# Mutating a nanobody against a winged helix-turn-helix protein

The target is a winged helix-turn-helix domain-containing protein from Eubacteriales, possibly just one domain of it.

Target sequence: MFGPLILYPERRSAVLNNTPLSLTPTEFDFLTYLVEHQDRAVSRDELLKNLWQYNWQADTRAADDLVKRLRRKLRECKSSVRIETVWGFGFRLEKESVS

Starting nanobody (VHH) binder: QVQLQESGGGLVQAGGSLRLSCAASGNIAGIKTYGWYRQAPGKERELVASILTHGGAGYADSVKGRFTISRDNAKNTVYLQMNSLKPEDTAVYYCAATHGFIFGLIRLGEDLFDYWGQGTQVTVSS

The two are predicted to dock like this:
């Protein structure tokens, strides 16, 4: 049972494995950004700039804390989609291999 | 509110090539993903390729290396370049579109798309 992750920007809703995925506004924006750039890793600095540019209090801990929450939500849905850490750089979206 | 019109289908010999076009019109600004599906006689509709409006593309294993999906932003047109065609590729090909960003392989038979074209026949003779 391996459905896709789908993000609907106009409705600000997400579906994973045909089941609604509950996200805060910031979690939604973060995940949407990773999906839009799924062909590469995205640096922590790029994420902070594009998602928190009007919240100058944010730092790399904000991104790491957000990733922890998202990983928990993905795990709770038993998802094959995961957020990978690229050490010293940032994050990328991955799907578990199928075989 | 979104209209999709396929063209470019036809009869081709095995090993040949075709390029399908899907012209999108109407309220298309919110579209995030386009896809090509196909349905062979007696078979379920299957996803062939998908493309995000920002560039990421995915393919079914059966067409990897032979088919290429692309998009011309200026013409609001999505293309499917089909090379090295086989009789097994014979099907009606449908263009589809949705407002969602899709990540991951789309399972056979799952309908994730909101808008559909009428289809174009591709017939590959042996």
């Amino acid at each position: 049972m391996f459905g896709p992750l789908i993000l609907y920007p106009e409705r600000r809703s997400a579906v994973l494995n045909n089941t609604p995925l509950s996200l805060t506004p910031t979690e939604f924006d973060f995940l949407t950004y990773l999906v839009e750039h799924q062909d590469r890793a995205v640096s922590r600095d790029e994420l902070l700039k594009n998602l928190w540019q009007y919240n100058w209090q944010a730092d790399t801990r904000a991104a790491d804390d957000l990733v922890k929450r998202l990983r928990r939500k993905l795990r709770e849905c038993k998802s094959s989609v995961r957020i990978e850490t690229v050490w010293g750089f940032g994050f990328r979206l991955e799907k578990e291999s199928v075989s | 509110q979104v209209q999709l019109q396929e063209s470019g289908g036809g009869l081709v010999q095995a090993g040949g090539s075709l390029r399908l076009s899907c012209a999108a019109s109407g309220n298309i600004a919110g579209i995030k993903t386009y896809g090509w599906y196909r349905q062979a006689p007696g078979k379920e509709r299957e996803l062939v390729a998908s493309i995000l409006t920002h560039g990421g593309a995915g393919y079914a294993d059966s067409v990897k290396g032979r088919f290429t999906i692309s998009r011309d932003n200026a013409k609001n047109t999505v293309y499917l370049q089909m090379n090295s065609l086989k009789p097994e590729d014979t099907a009606v090909y449908y263009c589809a579109a949705t407002h969602g960003f899709i990540f991951g392989l789309i399972r056979l038979g799952e309908d994730l798309f909101d808008y559909w074209g009428q289809g174009t026949q591709v017939t590959v003779s042996s």

The site on the target includes a strand from L5 to Y8, flanked by loop residues P4, P9 and E10. It also takes in a helix bearing T32, V35 and E36, the loop residues Q38 and D39, and the strand residues V81, L93, E94 and K95.

Every structure and every effect on binding here is computed rather than measured. Numbering is sequential along each chain and follows no antibody scheme. Each step makes one mutation in the incumbent, the best design so far.

## Step 1: G100Y

Q: The binder's G100, in CDR3, grazes target I6, L7 and Y8. Is the G100Y variant predicted to bind less well than the incumbent?

A: Yes, far less well, and the starting design stays. The variant has no reliable placement on the target. Glycine has no side chain, so a tyrosine ring probably needs more room than this spot beside the strand offers.

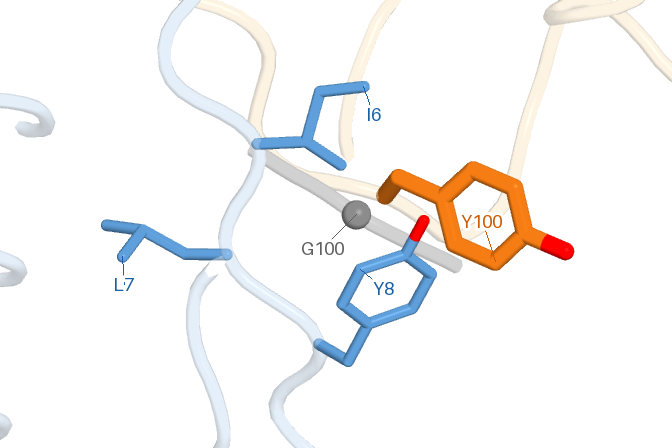
G100Y beside target I6, L7 and Y8, with the old side chain gray, the new one orange and target residues blue. Dashes in these pictures mark polar contacts in a single prediction; the discussion ignores those that don't recur across predictions.

## Step 2: G30Y

Q: In CDR1, G30 lightly brushes target E10. Is G30Y likely to make the binder stickier?

A: No, predicted binding is about unchanged, and the mutation is set aside. The tyrosine rests against E10, but covering a charged loop residue may be worth little.

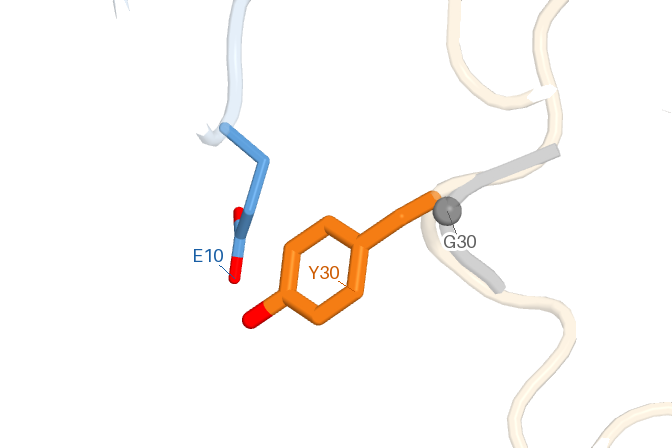
G30Y beside target E10.

## Step 3: I102F

Q: I102, in CDR3, sits against target P4 and I6. Does I102F do anything to predicted binding at all?

A: Yes, it weakens it greatly, so isoleucine stays. No dependable bound arrangement emerges. Both side chains are hydrophobic, which suggests that shape matters here: a flat ring may not fit where a branched chain does.

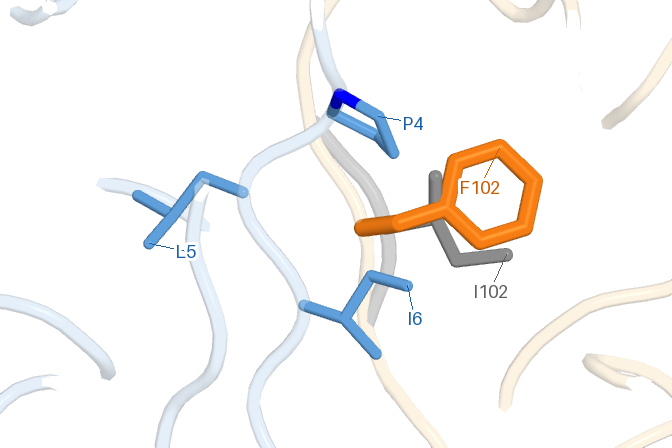
I102F with target P4, L5 and I6.

## Step 4: G100E

Q: The binder's G100 skims target I6, L7 and Y8. Is the acidic G100E variant expected to bind less well than the incumbent?

A: Yes, far less well, and it is dropped. Its position on the target is uncertain. Crowding could again be responsible, perhaps with an added cost for taking a charge out of water.

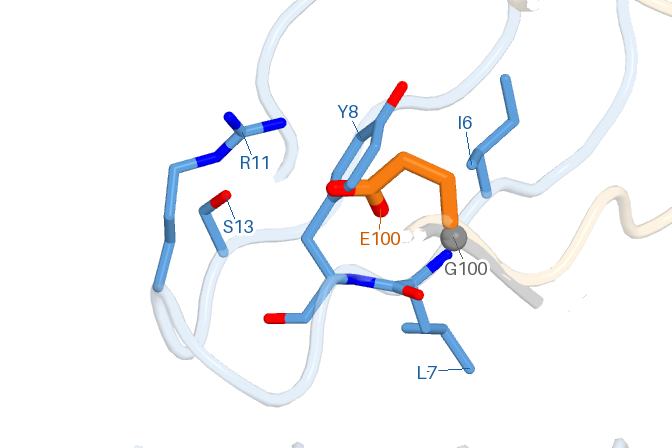
G100E laid onto the earlier design's pose, with target I6, L7, Y8, R11 and S13.

## Step 5: G100A

Q: G100A adds a methyl group to that same glycine beside target I6, L7 and Y8. Is it likely to make the binder stickier?

A: No, modelled binding is much the same, and glycine stays. Alanine nestles against target Y8. Elsewhere, binder R107 gains contact with target M1, while binder L112 loses its packing against target P4. The position seems to have room for a methyl, without net benefit.

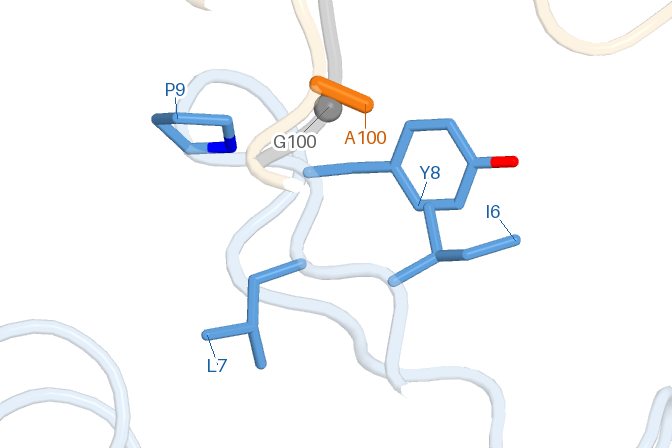
G100A with target I6, L7, Y8 and P9.

## Step 6: L52G

Q: L52, in CDR2, only just reaches target V35 and Q38. Does removing its side chain with L52G do anything to computed binding?

A: Not really, it's neutral, and the incumbent stands. Glycine makes no lasting target contact, while binder H54 now leans on target H37. The leucine probably contributes little, or the new contact offsets its loss.

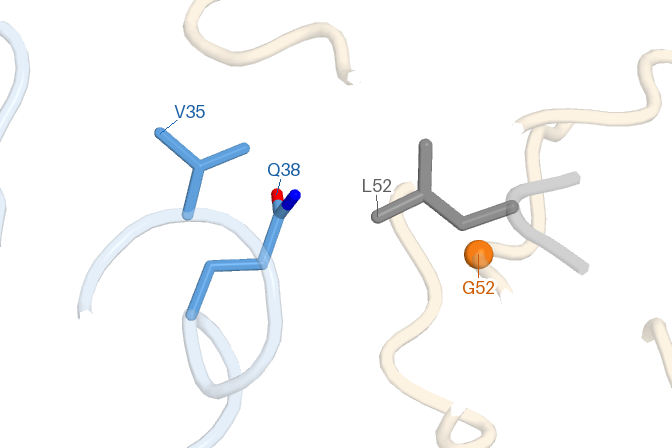
L52G with target V35 and Q38.

## Step 7: K32T

Q: The binder's K32, in CDR1, lies against target P9. Is the K32T variant predicted to bind less well than the incumbent?

A: Yes, much less well, so lysine stays. The variant cannot be placed with confidence. Lysine's long hydrocarbon stem may cover the proline ring in a way that short, branched threonine cannot.

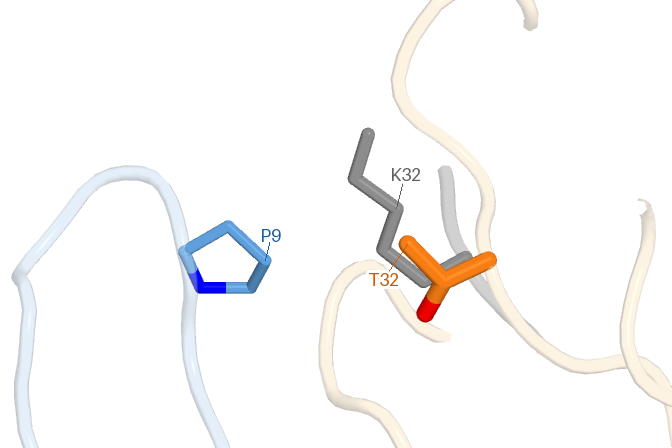
K32T beside target P9.

## Step 8: I102H

Q: The binder's I102 presses on target P4 and I6. Is I102H likely to make the binder stickier?

A: No, it is predicted to be far less sticky and is discarded. No convincing complex emerges. Histidine, like phenylalanine, is a flat ring, and its polarity probably suits this nonpolar patch poorly too.

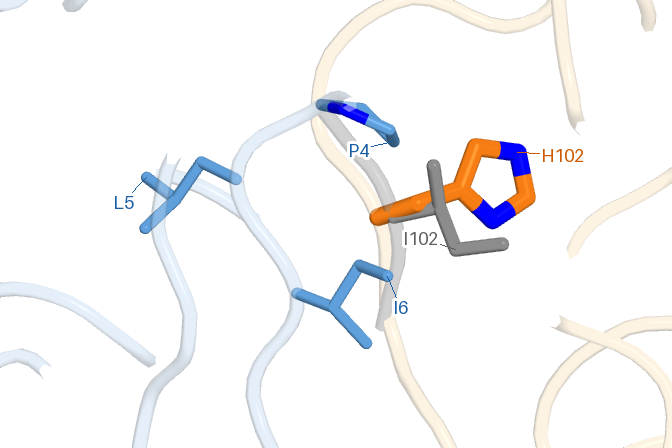
I102H with target P4, L5 and I6.

## Step 9: R107Y

Q: R107, in CDR3, has no consistent contact with the target. Does R107Y do anything to predicted binding?

A: Not really, and arginine stays. The tyrosine brushes target F2 and K95, apparently too lightly to matter.

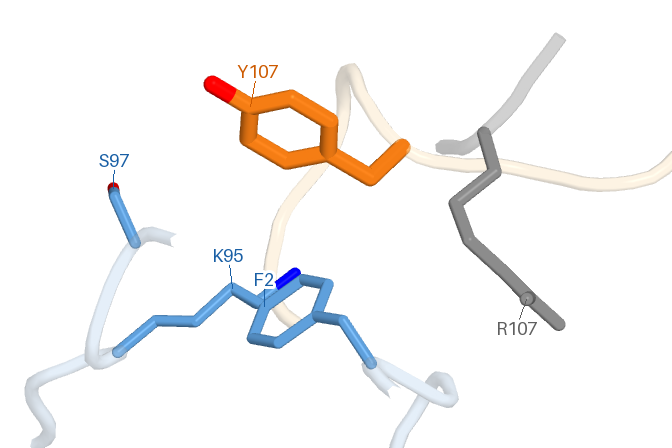
R107Y with target F2, K95 and S97, the old binder laid onto the new pose.

## Step 10: G100F

Q: The binder's G100 makes glancing contact with target I6, L7 and Y8. Is the G100F variant expected to bind less well than the incumbent?

A: Yes, far less well, and glycine remains. The variant has no trustworthy placement. Phenylalanine has neither tyrosine's hydroxyl nor glutamate's charge, so with alanine tolerated, bulk is the likeliest shared problem.

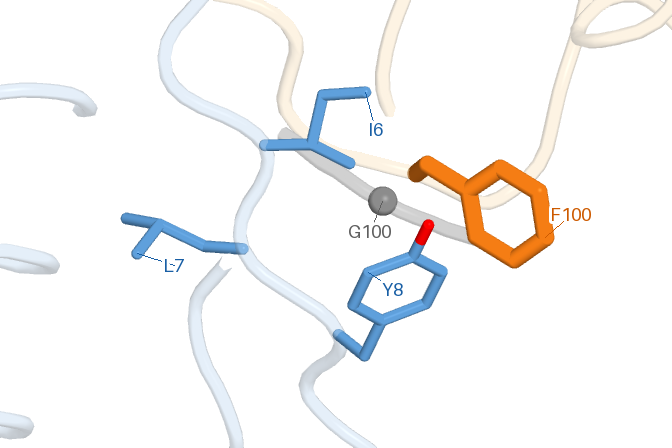
G100F with target I6, L7 and Y8.

## Step 11: G104S

Q: G104, in CDR3, grazes target P4 and K95. Is G104S likely to make the binder stickier?

A: No, it is predicted to be less sticky and is left behind. How the variant sits on the target is uncertain, so contacts cannot explain the loss.

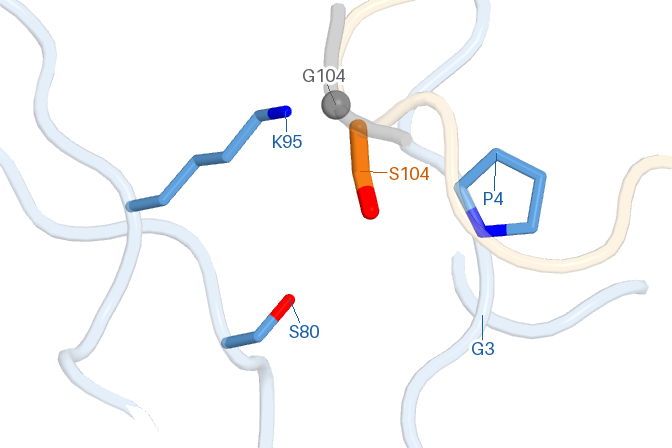
G104S with target G3, P4, S80 and K95.

## Step 12: G104Q

Q: G104Q puts a longer, amide-tipped side chain on that glycine near target P4 and K95. Does it do anything to modelled binding?

A: Not really, it's neutral, and the incumbent holds. The new residue forms a backbone hydrogen bond to target Q38. Since glutamine is larger than serine yet fares better, size alone cannot account for this position.

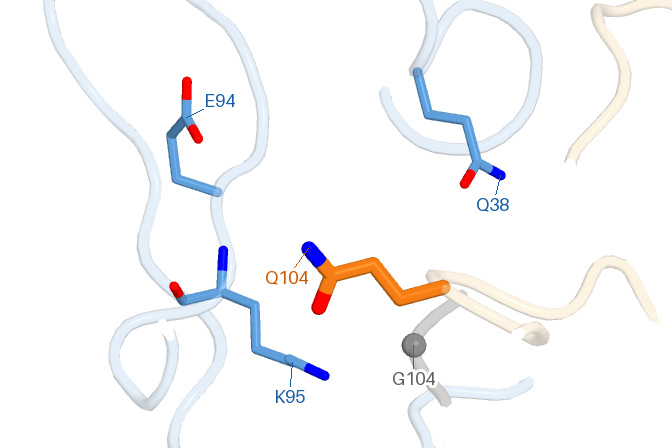
G104Q with target Q38, E94 and K95.

## Step 13: G56S

Q: G56, in CDR2, makes faint contact with target D39. Is the G56S variant predicted to bind less well than the incumbent?

A: No, it is predicted to bind better and becomes the incumbent. Serine lightly touches target E36, Q38 and D39. A small hydroxyl group plausibly suits this polar patch, or serine may steady the binder's loop, but such light contacts leave the reason open.

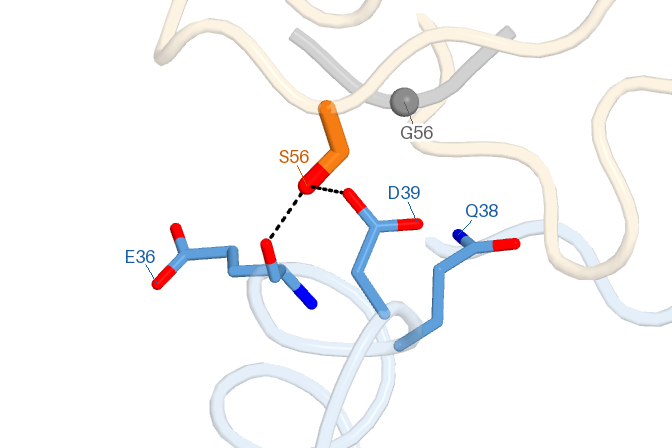
G56S with target E36, Q38 and D39.

## Step 14: F101N

Q: F101, in CDR3, shares a backbone-to-backbone hydrogen bond with target L7 and rests on target P9, T32 and E36. Is F101N likely to make the binder stickier?

A: No, it is expected to be far less sticky, so the G56S design stays. No reliable bound arrangement appears. Asparagine has the same backbone groups, so the likely cause is the loss of hydrophobic packing by the side chain.

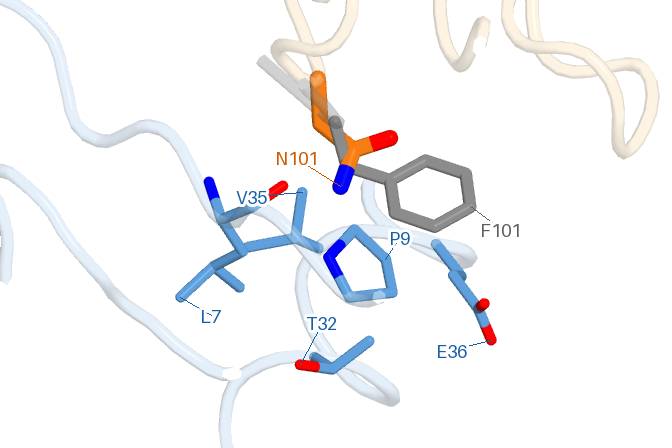
F101N laid onto the earlier design's pose, with target L7, P9, T32, V35 and E36.

## Step 15: H99V

Q: H99, in CDR3, skims target L7, Y8 and P9. Does H99V do anything to computed binding at all?

A: Not really, and histidine stays. Valine settles against target Y8. As with G100A, closer contact with that ring brings no evident gain.

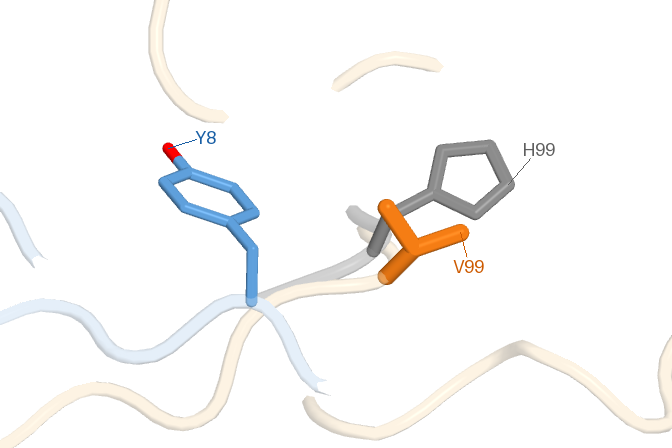
H99V beside target Y8.

## Step 16: K32I

Q: The binder's K32 leans on target P9. Is the K32I variant predicted to bind less well than the incumbent?

A: Yes, far less well, and lysine is kept. Isoleucine hardly reaches P9, so being hydrophobic seems insufficient. Both it and threonine are shorter than lysine, branched near the backbone and uncharged, and these steps cannot tell which difference matters.

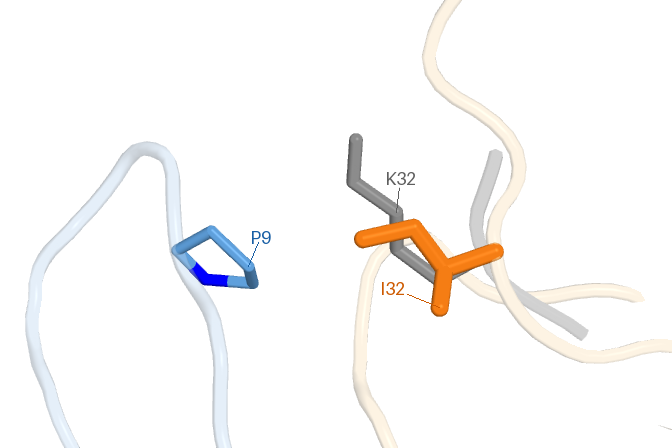
K32I beside target P9.

## Step 17: F101I

Q: The binder's F101 bonds to the backbone of target L7 and lies against target P9, T32 and E36. Is F101I likely to make the binder stickier?

A: Yes, it is predicted to be stickier and becomes the incumbent. Isoleucine keeps the L7 bond and the contacts with P9 and E36, while trading T32 for V35. Together with the asparagine result, this suggests that the spot needs a hydrophobic side chain, and that a branched one fits better than a ring.

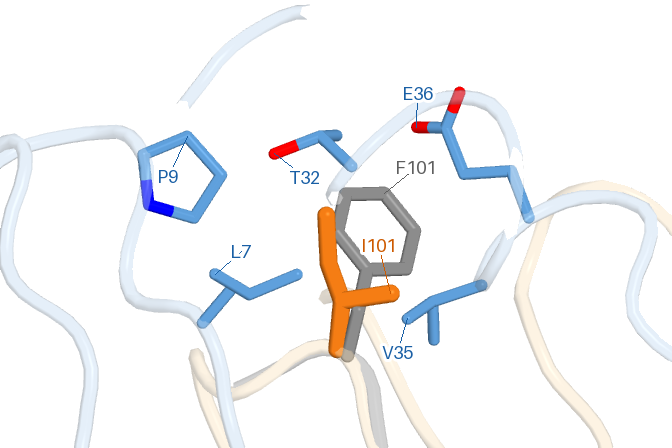
F101I with target L7, P9, T32, V35 and E36.

## The resulting design

The best design overall carries G56S and F101I. It is predicted to bind far better than the start, with moderate confidence in the modelled interface.

Final sequence: QVQLQESGGGLVQAGGSLRLSCAASGNIAGIKTYGWYRQAPGKERELVASILTHGSAGYADSVKGRFTISRDNAKNTVYLQMNSLKPEDTAVYYCAATHGIIFGLIRLGEDLFDYWGQGTQVTVSS

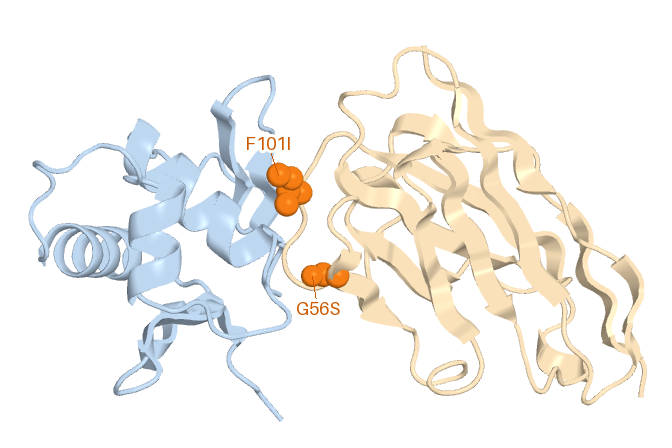
The whole final complex, with the target pale blue, the binder pale orange and the G56S and F101I side chains as orange spheres.

## What this target wants from a binder

The predictions favor a CDR3 that pairs with the target's strand, with backbone hydrogen bonds from binder I101 to target L7 and from binder F103 to target L5. Branched hydrophobic side chains do best among those tried at binder positions 101 and 102. F103, never mutated here, nestles among target L5, V35, Q38, V81, L93, E94 and K95, while binder L112 covers target P4 and I6.

Around this core, the predictions favor lysine at binder position 32, against target P9, and serine at 56, which rests on target Q38 in the final model. Binder I102, G104 and L105 also engage Q38, and binder H54 hydrogen-bonds to target E36.

On the binder, the predictions argue against side chains much larger than alanine at 100, a small polar residue at 101, rings at 102, short branched residues at 32 and serine at 104. The mutations tried at 30, 52, 99 and 107 make little difference, so a new contact alone is no reason to expect tighter binding.